Interviewer: The starting design is a nanobody against a peptidase from Sphingomonas.

The target sequence is: MAIRISRYVLNGIKSLSADAAPREACGLLFGEGATIADFSVTQNVAANPHRHFEIDPAALFAALRAERRGGPRIQGYWHSHPSGDAQPSITDGAMAAPDGKLWAIVAAGEVLCWRAGGEGLHGRFMPVAFVEADEPSV

The nanobody starts as: EVQLVESGGGLVQAGESLRLSCAASGSISGFLLIGWYRQPPGKQREGVAAITGKGSLIYAESVKGRFAISKANAKNTVYLQMNSLRPEDTAVYYCKVQLNLDLYWGQGTQVTVSS

The two are predicted to dock like this:
Amino acid sequence: MAIRISRYVLNGIKSLSADAAPREACGLLFGEGATIADFSVTQNVAANPHRHFEIDPAALFAALRAERRGGPRIQGYWHSHPSGDAQPSITDGAMAAPDGKLWAIVAAGEVLCWRAGGEGLHGRFMPVAFVEADEPSV
Amino acid sequence: EVQLVESGGGLVQAGESLRLSCAASGSISGFLLIGWYRQPPGKQREGVAAITGKGSLIYAESVKGRFAISKANAKNTVYLQMNSLRPEDTAVYYCKVQLNLDLYWGQGTQVTVSS
């Protein structure tokens, strides 16, 4: 079954991406099963945030602690490419763990998704289809 | 550290309006994201509306055109104007403020819409 991403999440990460341009914006994706129902924005702490992203480790650790305590489940990550190319870069591939998490990339008003694993683009990313959803109710 | 207090909830009839307020105990001027969330009975919490740090507005599809989020900078307060309320809008409403590394949640305010 395709991943379901709420329009609230899609509109949110697109708006945050536009706000941050020409810097890359980034953050986390939350949800249950095949549904992504929420997001966060995190500080991009990369040395060159115009070309790269790095989620602040303090924010990531806080989200992991919340998840262990029964809070929002981390389903993946998002970041933006102000260049307009929604494909993961070679640098994204080198930095990504092959952990099965979803990667949503925002570029040129579009969102494309990949799953991080051991094959695909840069030996890391397999494309994942998604459908837009209203809310993750019922 | 910032504390958030929601107010303005209550019981109303379908078609009526309510205005929720979220008062912050400290400055929220550097926020990355401010938003309203709701948790309907027996369901997961869901996003309703948000303002980005640059002022862009984000709405859930189910409330678009009926709800309006705003912020009063001088009062350190965020509002949710809820018009044309429906029974499915019944929920506990929470505000959330994201400041850099910190996420702040309010305790919530109950909104009940009777048919």

How does it sit?

Designer: Its CDRs and framework cover a target strand and neighbouring helices. The binder's Leu32, Leu33, Tyr37 and Gln98 meet the strand from Asp38 to Val41. CDR2 lies along the helical stretch from the target's Tyr8 to Asp19, while Leu101 in CDR3 rests on the target's Ala58 and Ala59. Numbering is sequential along each chain, without an antibody scheme. All structures and outcomes here are computed predictions, untested by experiment.

Interviewer: What happens with isoleucine in place of Thr52, in CDR2?

Designer: It is predicted to weaken binding. Threonine packs against the target's Leu16 and hydrogen-bonds to Asp19, whereas the mutant has no reliable placement. Isoleucine has no hydroxyl, so it probably leaves that carboxylate short of a partner. Thr52 stays.

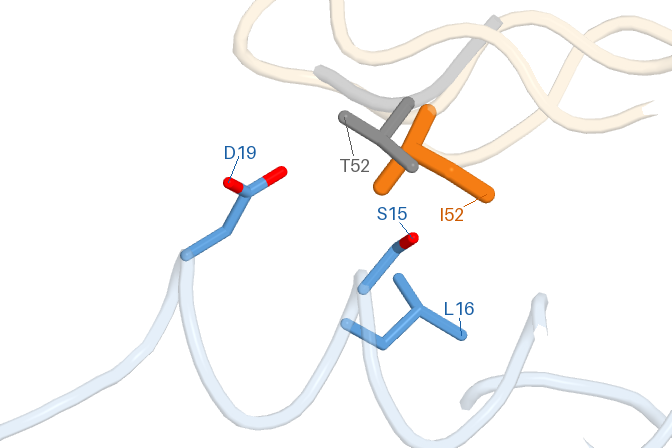
Isoleucine in place of Thr52 near Ser15, Leu16 and Asp19, with the old side chain gray, the new one orange and target residues blue. The close-ups each come from a single predicted structure, whose polar contacts are dashed; the text follows the consensus of the predictions, so the two can differ.

Interviewer: And arginine in place of Asn100, in CDR3?

Designer: That is expected to enhance affinity. Asparagine only grazes the target's Gln43, but the longer, positive arginine forms a salt bridge with Asp56, a plausible source of the gain. The binder's Gln98 also picks up the target's Ser40, while its Glu46 loses packing against Glu135. This becomes the running best.

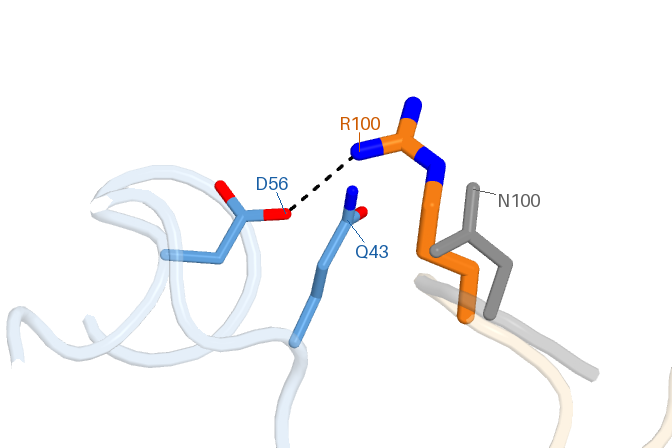
Arginine in place of Asn100, with the target's Gln43 and Asp56.

Interviewer: What about valine in place of Leu101 with isoleucine in place of Leu103, both in CDR3?

Designer: The pair is more likely to bind, by the model, and both are carried forward. Valine packs on the target's Ala58 just as leucine does, and neither residue at 103 touches the target consistently. The contacts don't explain the gain, and neither mutation can be credited alone.

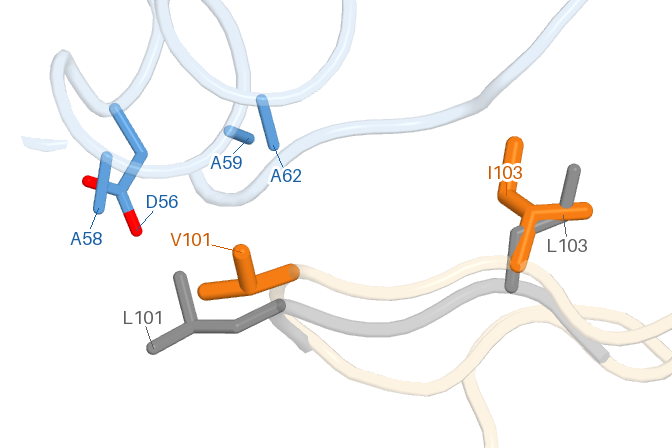
Valine in place of Leu101 and isoleucine in place of Leu103, with the target's Asp56, Ala58, Ala59 and Ala62.

Interviewer: In CDR1, how does isoleucine fare in place of Leu32?

Designer: It is expected to reduce affinity sharply. Both residues touch the target's Val41, and the mutant even adds contacts, from the binder's Tyr37 and Ala50 to Tyr8 and from its Gln44 to the target's Glu32. Isoleucine branches closer to the backbone, which may fit poorly here, though the contacts alone don't show why. Leucine is kept.

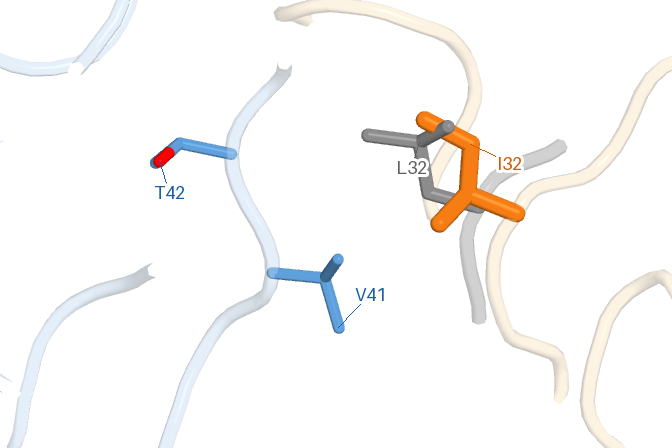
Isoleucine in place of Leu32, beside the target's Val41 and Thr42.

Interviewer: Suppose tyrosine goes in place of both Ala50 in CDR2 and Arg100 in CDR3.

Designer: The model makes that mutant far less likely to bind, so it is dropped. In the running best, Ala50 just brushes the target's Tyr8, and Arg100 now only skims Gln43, Asp56 and Ala59. With the tyrosines, no convincing arrangement emerges. Crowding at 50 or lost charge at 100 could be responsible.

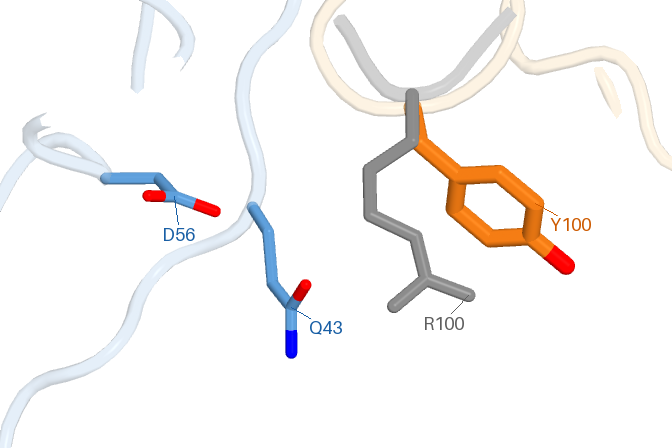
Tyrosine in place of Arg100, with the target's Gln43 and Asp56.

Interviewer: What does asparagine do in place of Lys96, at the base of CDR3?

Designer: Predicted binding weakens greatly. Lysine forms a salt bridge with the target's Asp38 in the running best, and the mutant cannot be placed with confidence. Asparagine is shorter and neutral, so it probably lacks the reach and charge this spot needs. Lys96 remains.

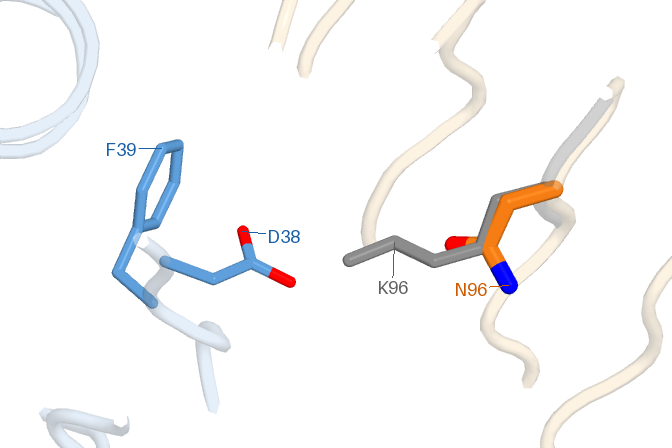
Asparagine in place of Lys96, overlaid on the earlier pose beside the target's Asp38 and Phe39.

Interviewer: Further along CDR3, what about glycine in place of Gln98?

Designer: Expected affinity is essentially unchanged. Glutamine packs against the target's Ser40 and Val41 and hydrogen-bonds to the Val41 backbone, while glycine makes no lasting contact. That suggests glutamine contributes little overall, despite looking well engaged. The running best stands.

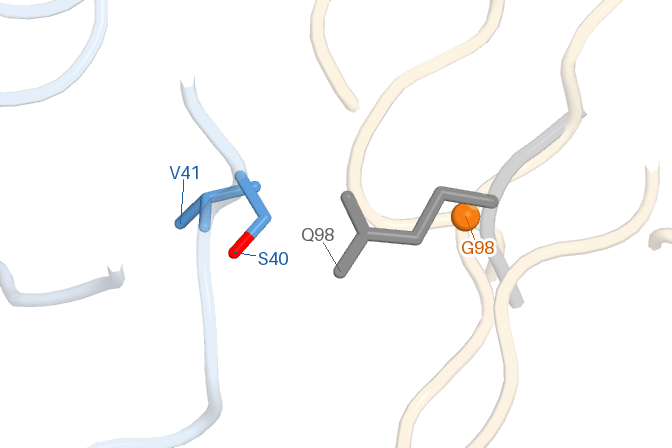
Glycine in place of Gln98, next to the target's Ser40 and Val41.

Interviewer: Back in CDR2, take methionine in place of Leu57 with glutamate in place of Ile58.

Designer: Together they are predicted to weaken binding severely, and neither is kept. Leu57 hardly meets the target's Ser15, but Ile58 lies against Tyr8, Asn11, Gly12 and Ser15. The mutant finds no dependable pose. Burying a charge against that helix is the likelier problem, although the pair doesn't isolate it.

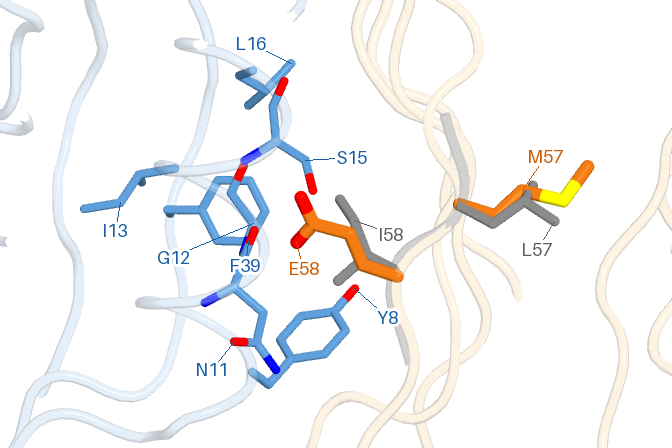
Methionine in place of Leu57 and glutamate in place of Ile58, overlaid on the earlier pose near the target's Tyr8, Asn11, Gly12 and Ser15.

Interviewer: And asparagine in place of Gln98?

Designer: This mutation is predicted to strengthen binding, and it joins the running best. Asparagine keeps the hydrogen bond to the target's Val41 backbone while giving up the packing on Ser40 and Val41. The binder's Glu61 also leaves Arg7. A shorter amide may make the same bond with less strain or lost flexibility, a bond that glycine has no side chain to offer.

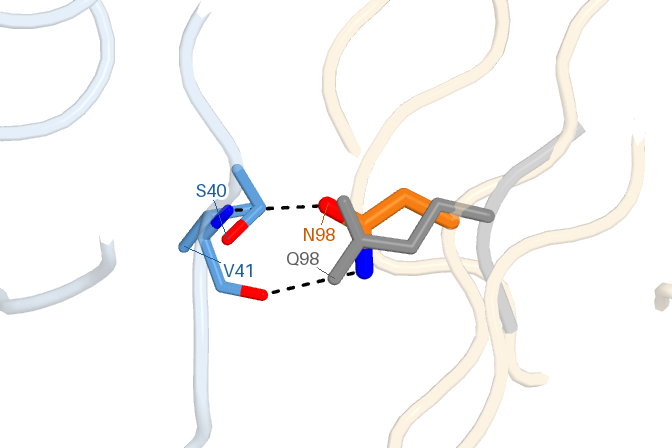
Asparagine in place of Gln98, with the target's Ser40 and Val41.

Interviewer: How about tryptophan in place of Lys96?

Designer: That is much less likely to bind, by the model. Lysine here pairs with the target's Asp38 and hydrogen-bonds to the Phe39 backbone; with tryptophan, the placement becomes uncertain. Small and large neutral replacements both fare badly, which points to the charged tip, so lysine stays.

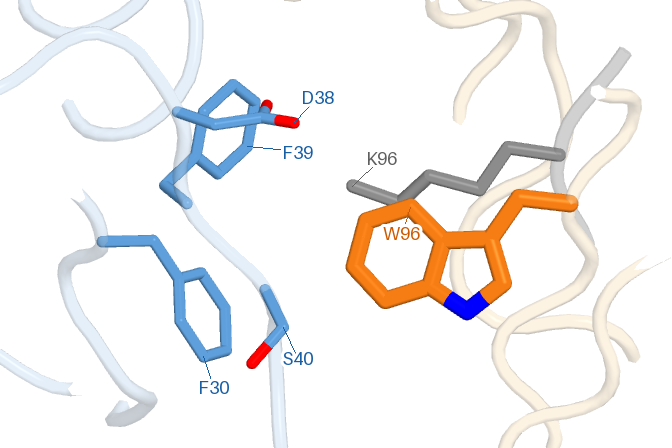
Tryptophan in place of Lys96, among the target's Phe30, Asp38, Phe39 and Ser40.

Interviewer: What comes of aspartate in place of Ile58?

Designer: A large drop in affinity is expected. Aspartate gains a hydrogen bond to the target's Ser15, but isoleucine's packing on Tyr8, Gly12 and Ser15 disappears and the pose shifts. Even easing the like-charge approach of the binder's Glu46 to Glu135 doesn't compensate. The helix seems to prefer nonpolar cover, and Ile58 is retained.

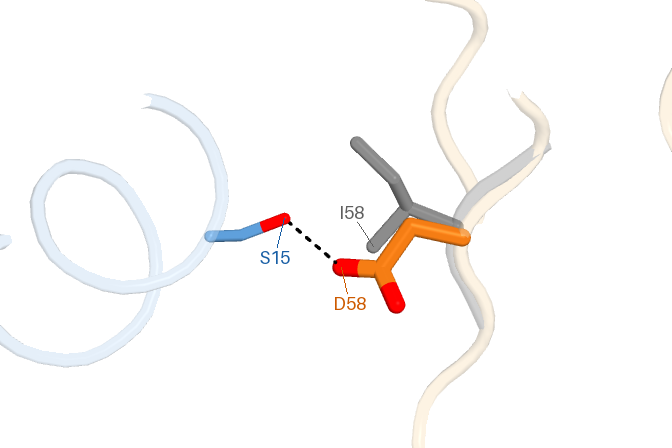
Aspartate in place of Ile58 near the target's Ser15, with the old binder overlaid on the new pose.

Interviewer: And aspartate in place of Asn98?

Designer: It is predicted to weaken binding substantially, so asparagine stays. Both hydrogen-bond to the target's Val41 backbone, leaving the contacts no help as an explanation. Their shapes are nearly identical, so I suspect the charge, which is costly to shield from water on a target already carrying acidic residues at this interface.

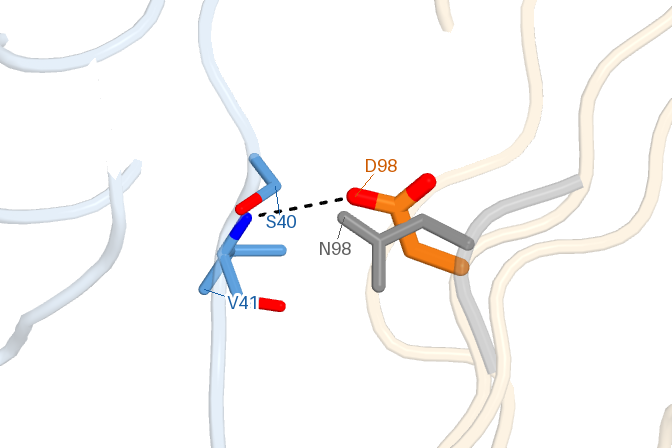
Aspartate in place of Asn98, beside the target's Ser40 and Val41.

Interviewer: What if tryptophan in place of Lys96 comes with leucine in place of Asp102, also in CDR3?

Designer: By the model, binding is far less likely, and both are discarded. Lysine's links to the target's Asp38 and Phe39 give way to an unresolved pose. Asp102 only grazes Ala62 in the running best. Tryptophan alone already causes a large predicted loss, so this says little about leucine beyond its offering no rescue.

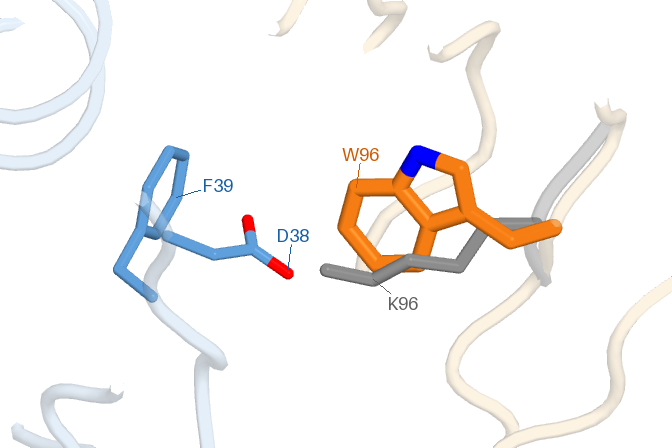
Tryptophan in place of Lys96, overlaid on the earlier pose with the target's Asp38 and Phe39.

Interviewer: Returning to CDR1, what about valine in place of Leu32?

Designer: Expected affinity falls steeply. Leucine now touches the target's Val41 and Thr42, while valine reaches only Val41. New contacts from the binder's Tyr37 and Ala50 to Tyr8, a salt bridge from its Glu61 to Arg7, and separation of its Glu46 from Glu135 don't make up for it. Valine branches early, like isoleucine, suggesting that leucine's shape matters. Leu32 stays.

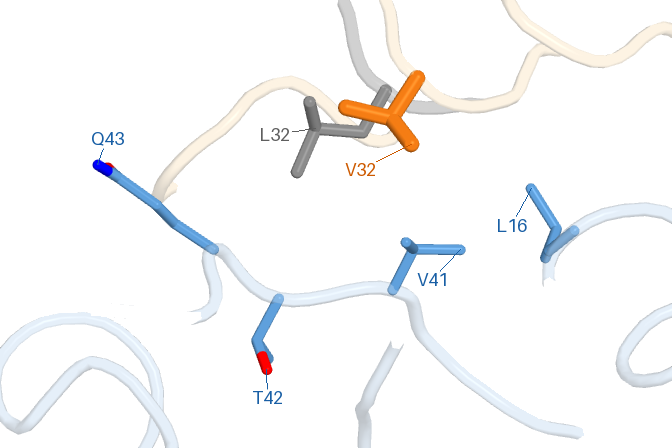
Valine in place of Leu32, with the target's Leu16, Val41, Thr42 and Gln43.

Interviewer: How does phenylalanine in place of Ile58 do, together with serine in place of Asp102?

Designer: The model sees about the same likelihood of binding, so the running best holds. Phenylalanine keeps the target's Tyr8 and Gly12 and trades Ser15 for Phe39. Serine gives up aspartate's faint touch on Ala62. Position 58 appears to accept another hydrophobic residue, though the two mutations could offset each other.

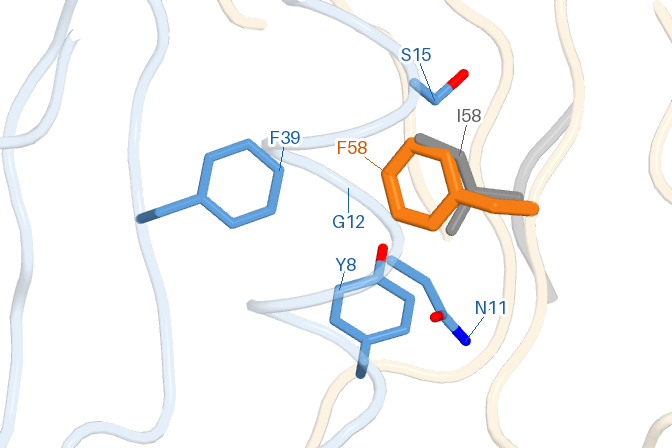
Phenylalanine in place of Ile58, near the target's Tyr8, Gly12, Ser15 and Phe39.

Interviewer: Consider asparagine in place of Ser56 in CDR2, with lysine in place of Asn98.

Designer: That combination is expected to reduce affinity greatly and isn't adopted. Asn56 preserves serine's hydrogen bond to the target's Asp19, but Lys98 merely packs on Val41, without the backbone bond. The binder's Lys96 loses Asp38 and Phe39, and its Tyr37 leaves Tyr8, despite new contacts from Lys54 to Asp19 and Glu61 to Asp134. A second positive charge may displace Lys96, though Asn56 could share the blame.

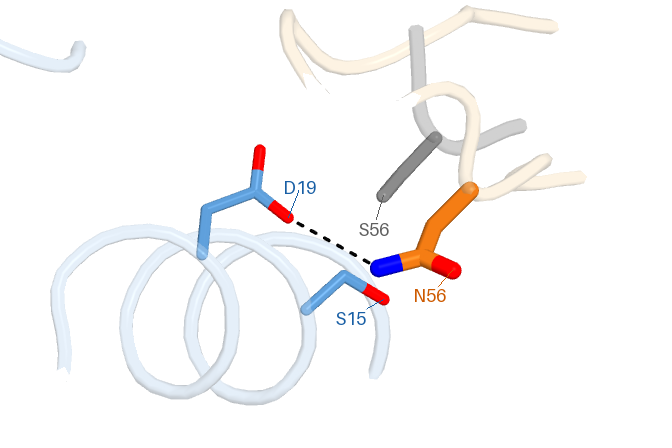
Asparagine in place of Ser56, with the target's Ser15 and Asp19.

Interviewer: And isoleucine in place of Leu32 with lysine in place of Asp102?

Designer: The prediction is much weaker binding, so neither is kept. Isoleucine holds the target's Val41 but loses Thr42, while lysine drops the glancing contact with Ala62. The binder's Tyr37 again gains a hydrogen bond to Tyr8. This resembles isoleucine alone, so the lysine's own effect is unclear.

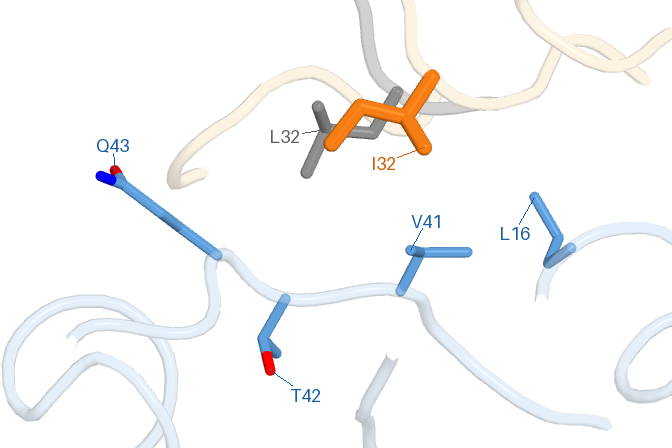
Isoleucine in place of Leu32, with the target's Leu16, Val41, Thr42 and Gln43.

Interviewer: Which design is best overall?

Designer: The one carrying Asn98, Arg100, Val101 and Ile103, all in CDR3. It is far more likely to bind than the start, by the model, and its predicted interface is confident.

Its sequence is: EVQLVESGGGLVQAGESLRLSCAASGSISGFLLIGWYRQPPGKQREGVAAITGKGSLIYAESVKGRFAISKANAKNTVYLQMNSLRPEDTAVYYCKVNLRVDIYWGQGTQVTVSS

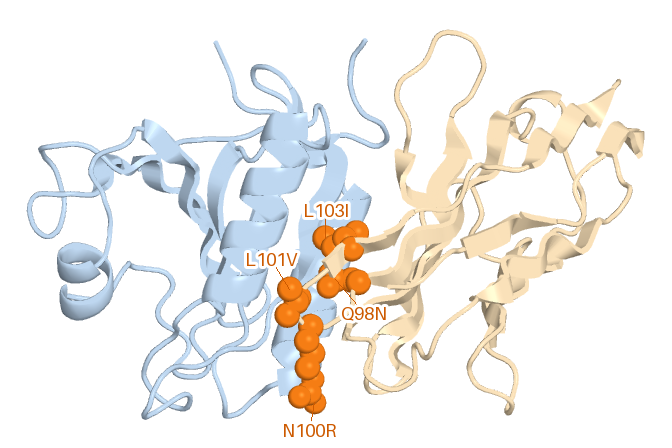
The final complex, with the target pale blue, the binder pale orange and side chains that differ from the start as orange spheres.

Interviewer: So what does this target want from a binder?

Designer: Along the target's strand, the predictions favor Lys96 against Asp38 and the Phe39 backbone, a short neutral amide at 98 for the Val41 backbone, and leucine at 32 over Val41 and Thr42. The binder's Leu33 and Tyr37 also lie there, though neither is varied. Along the helix, they favor a hydrophobic residue at 58 and Thr52's hydroxyl at Asp19, alongside Lys54 and Ser56. Arginine at 100 is favored, although its salt bridge doesn't persist, as is the pairing of Val101 and Ile103.

The predictions argue against neutral replacements at 96, acidic residues at 58 or 98, isoleucine at 52, and isoleucine or valine at 32, even when those bring new contacts elsewhere.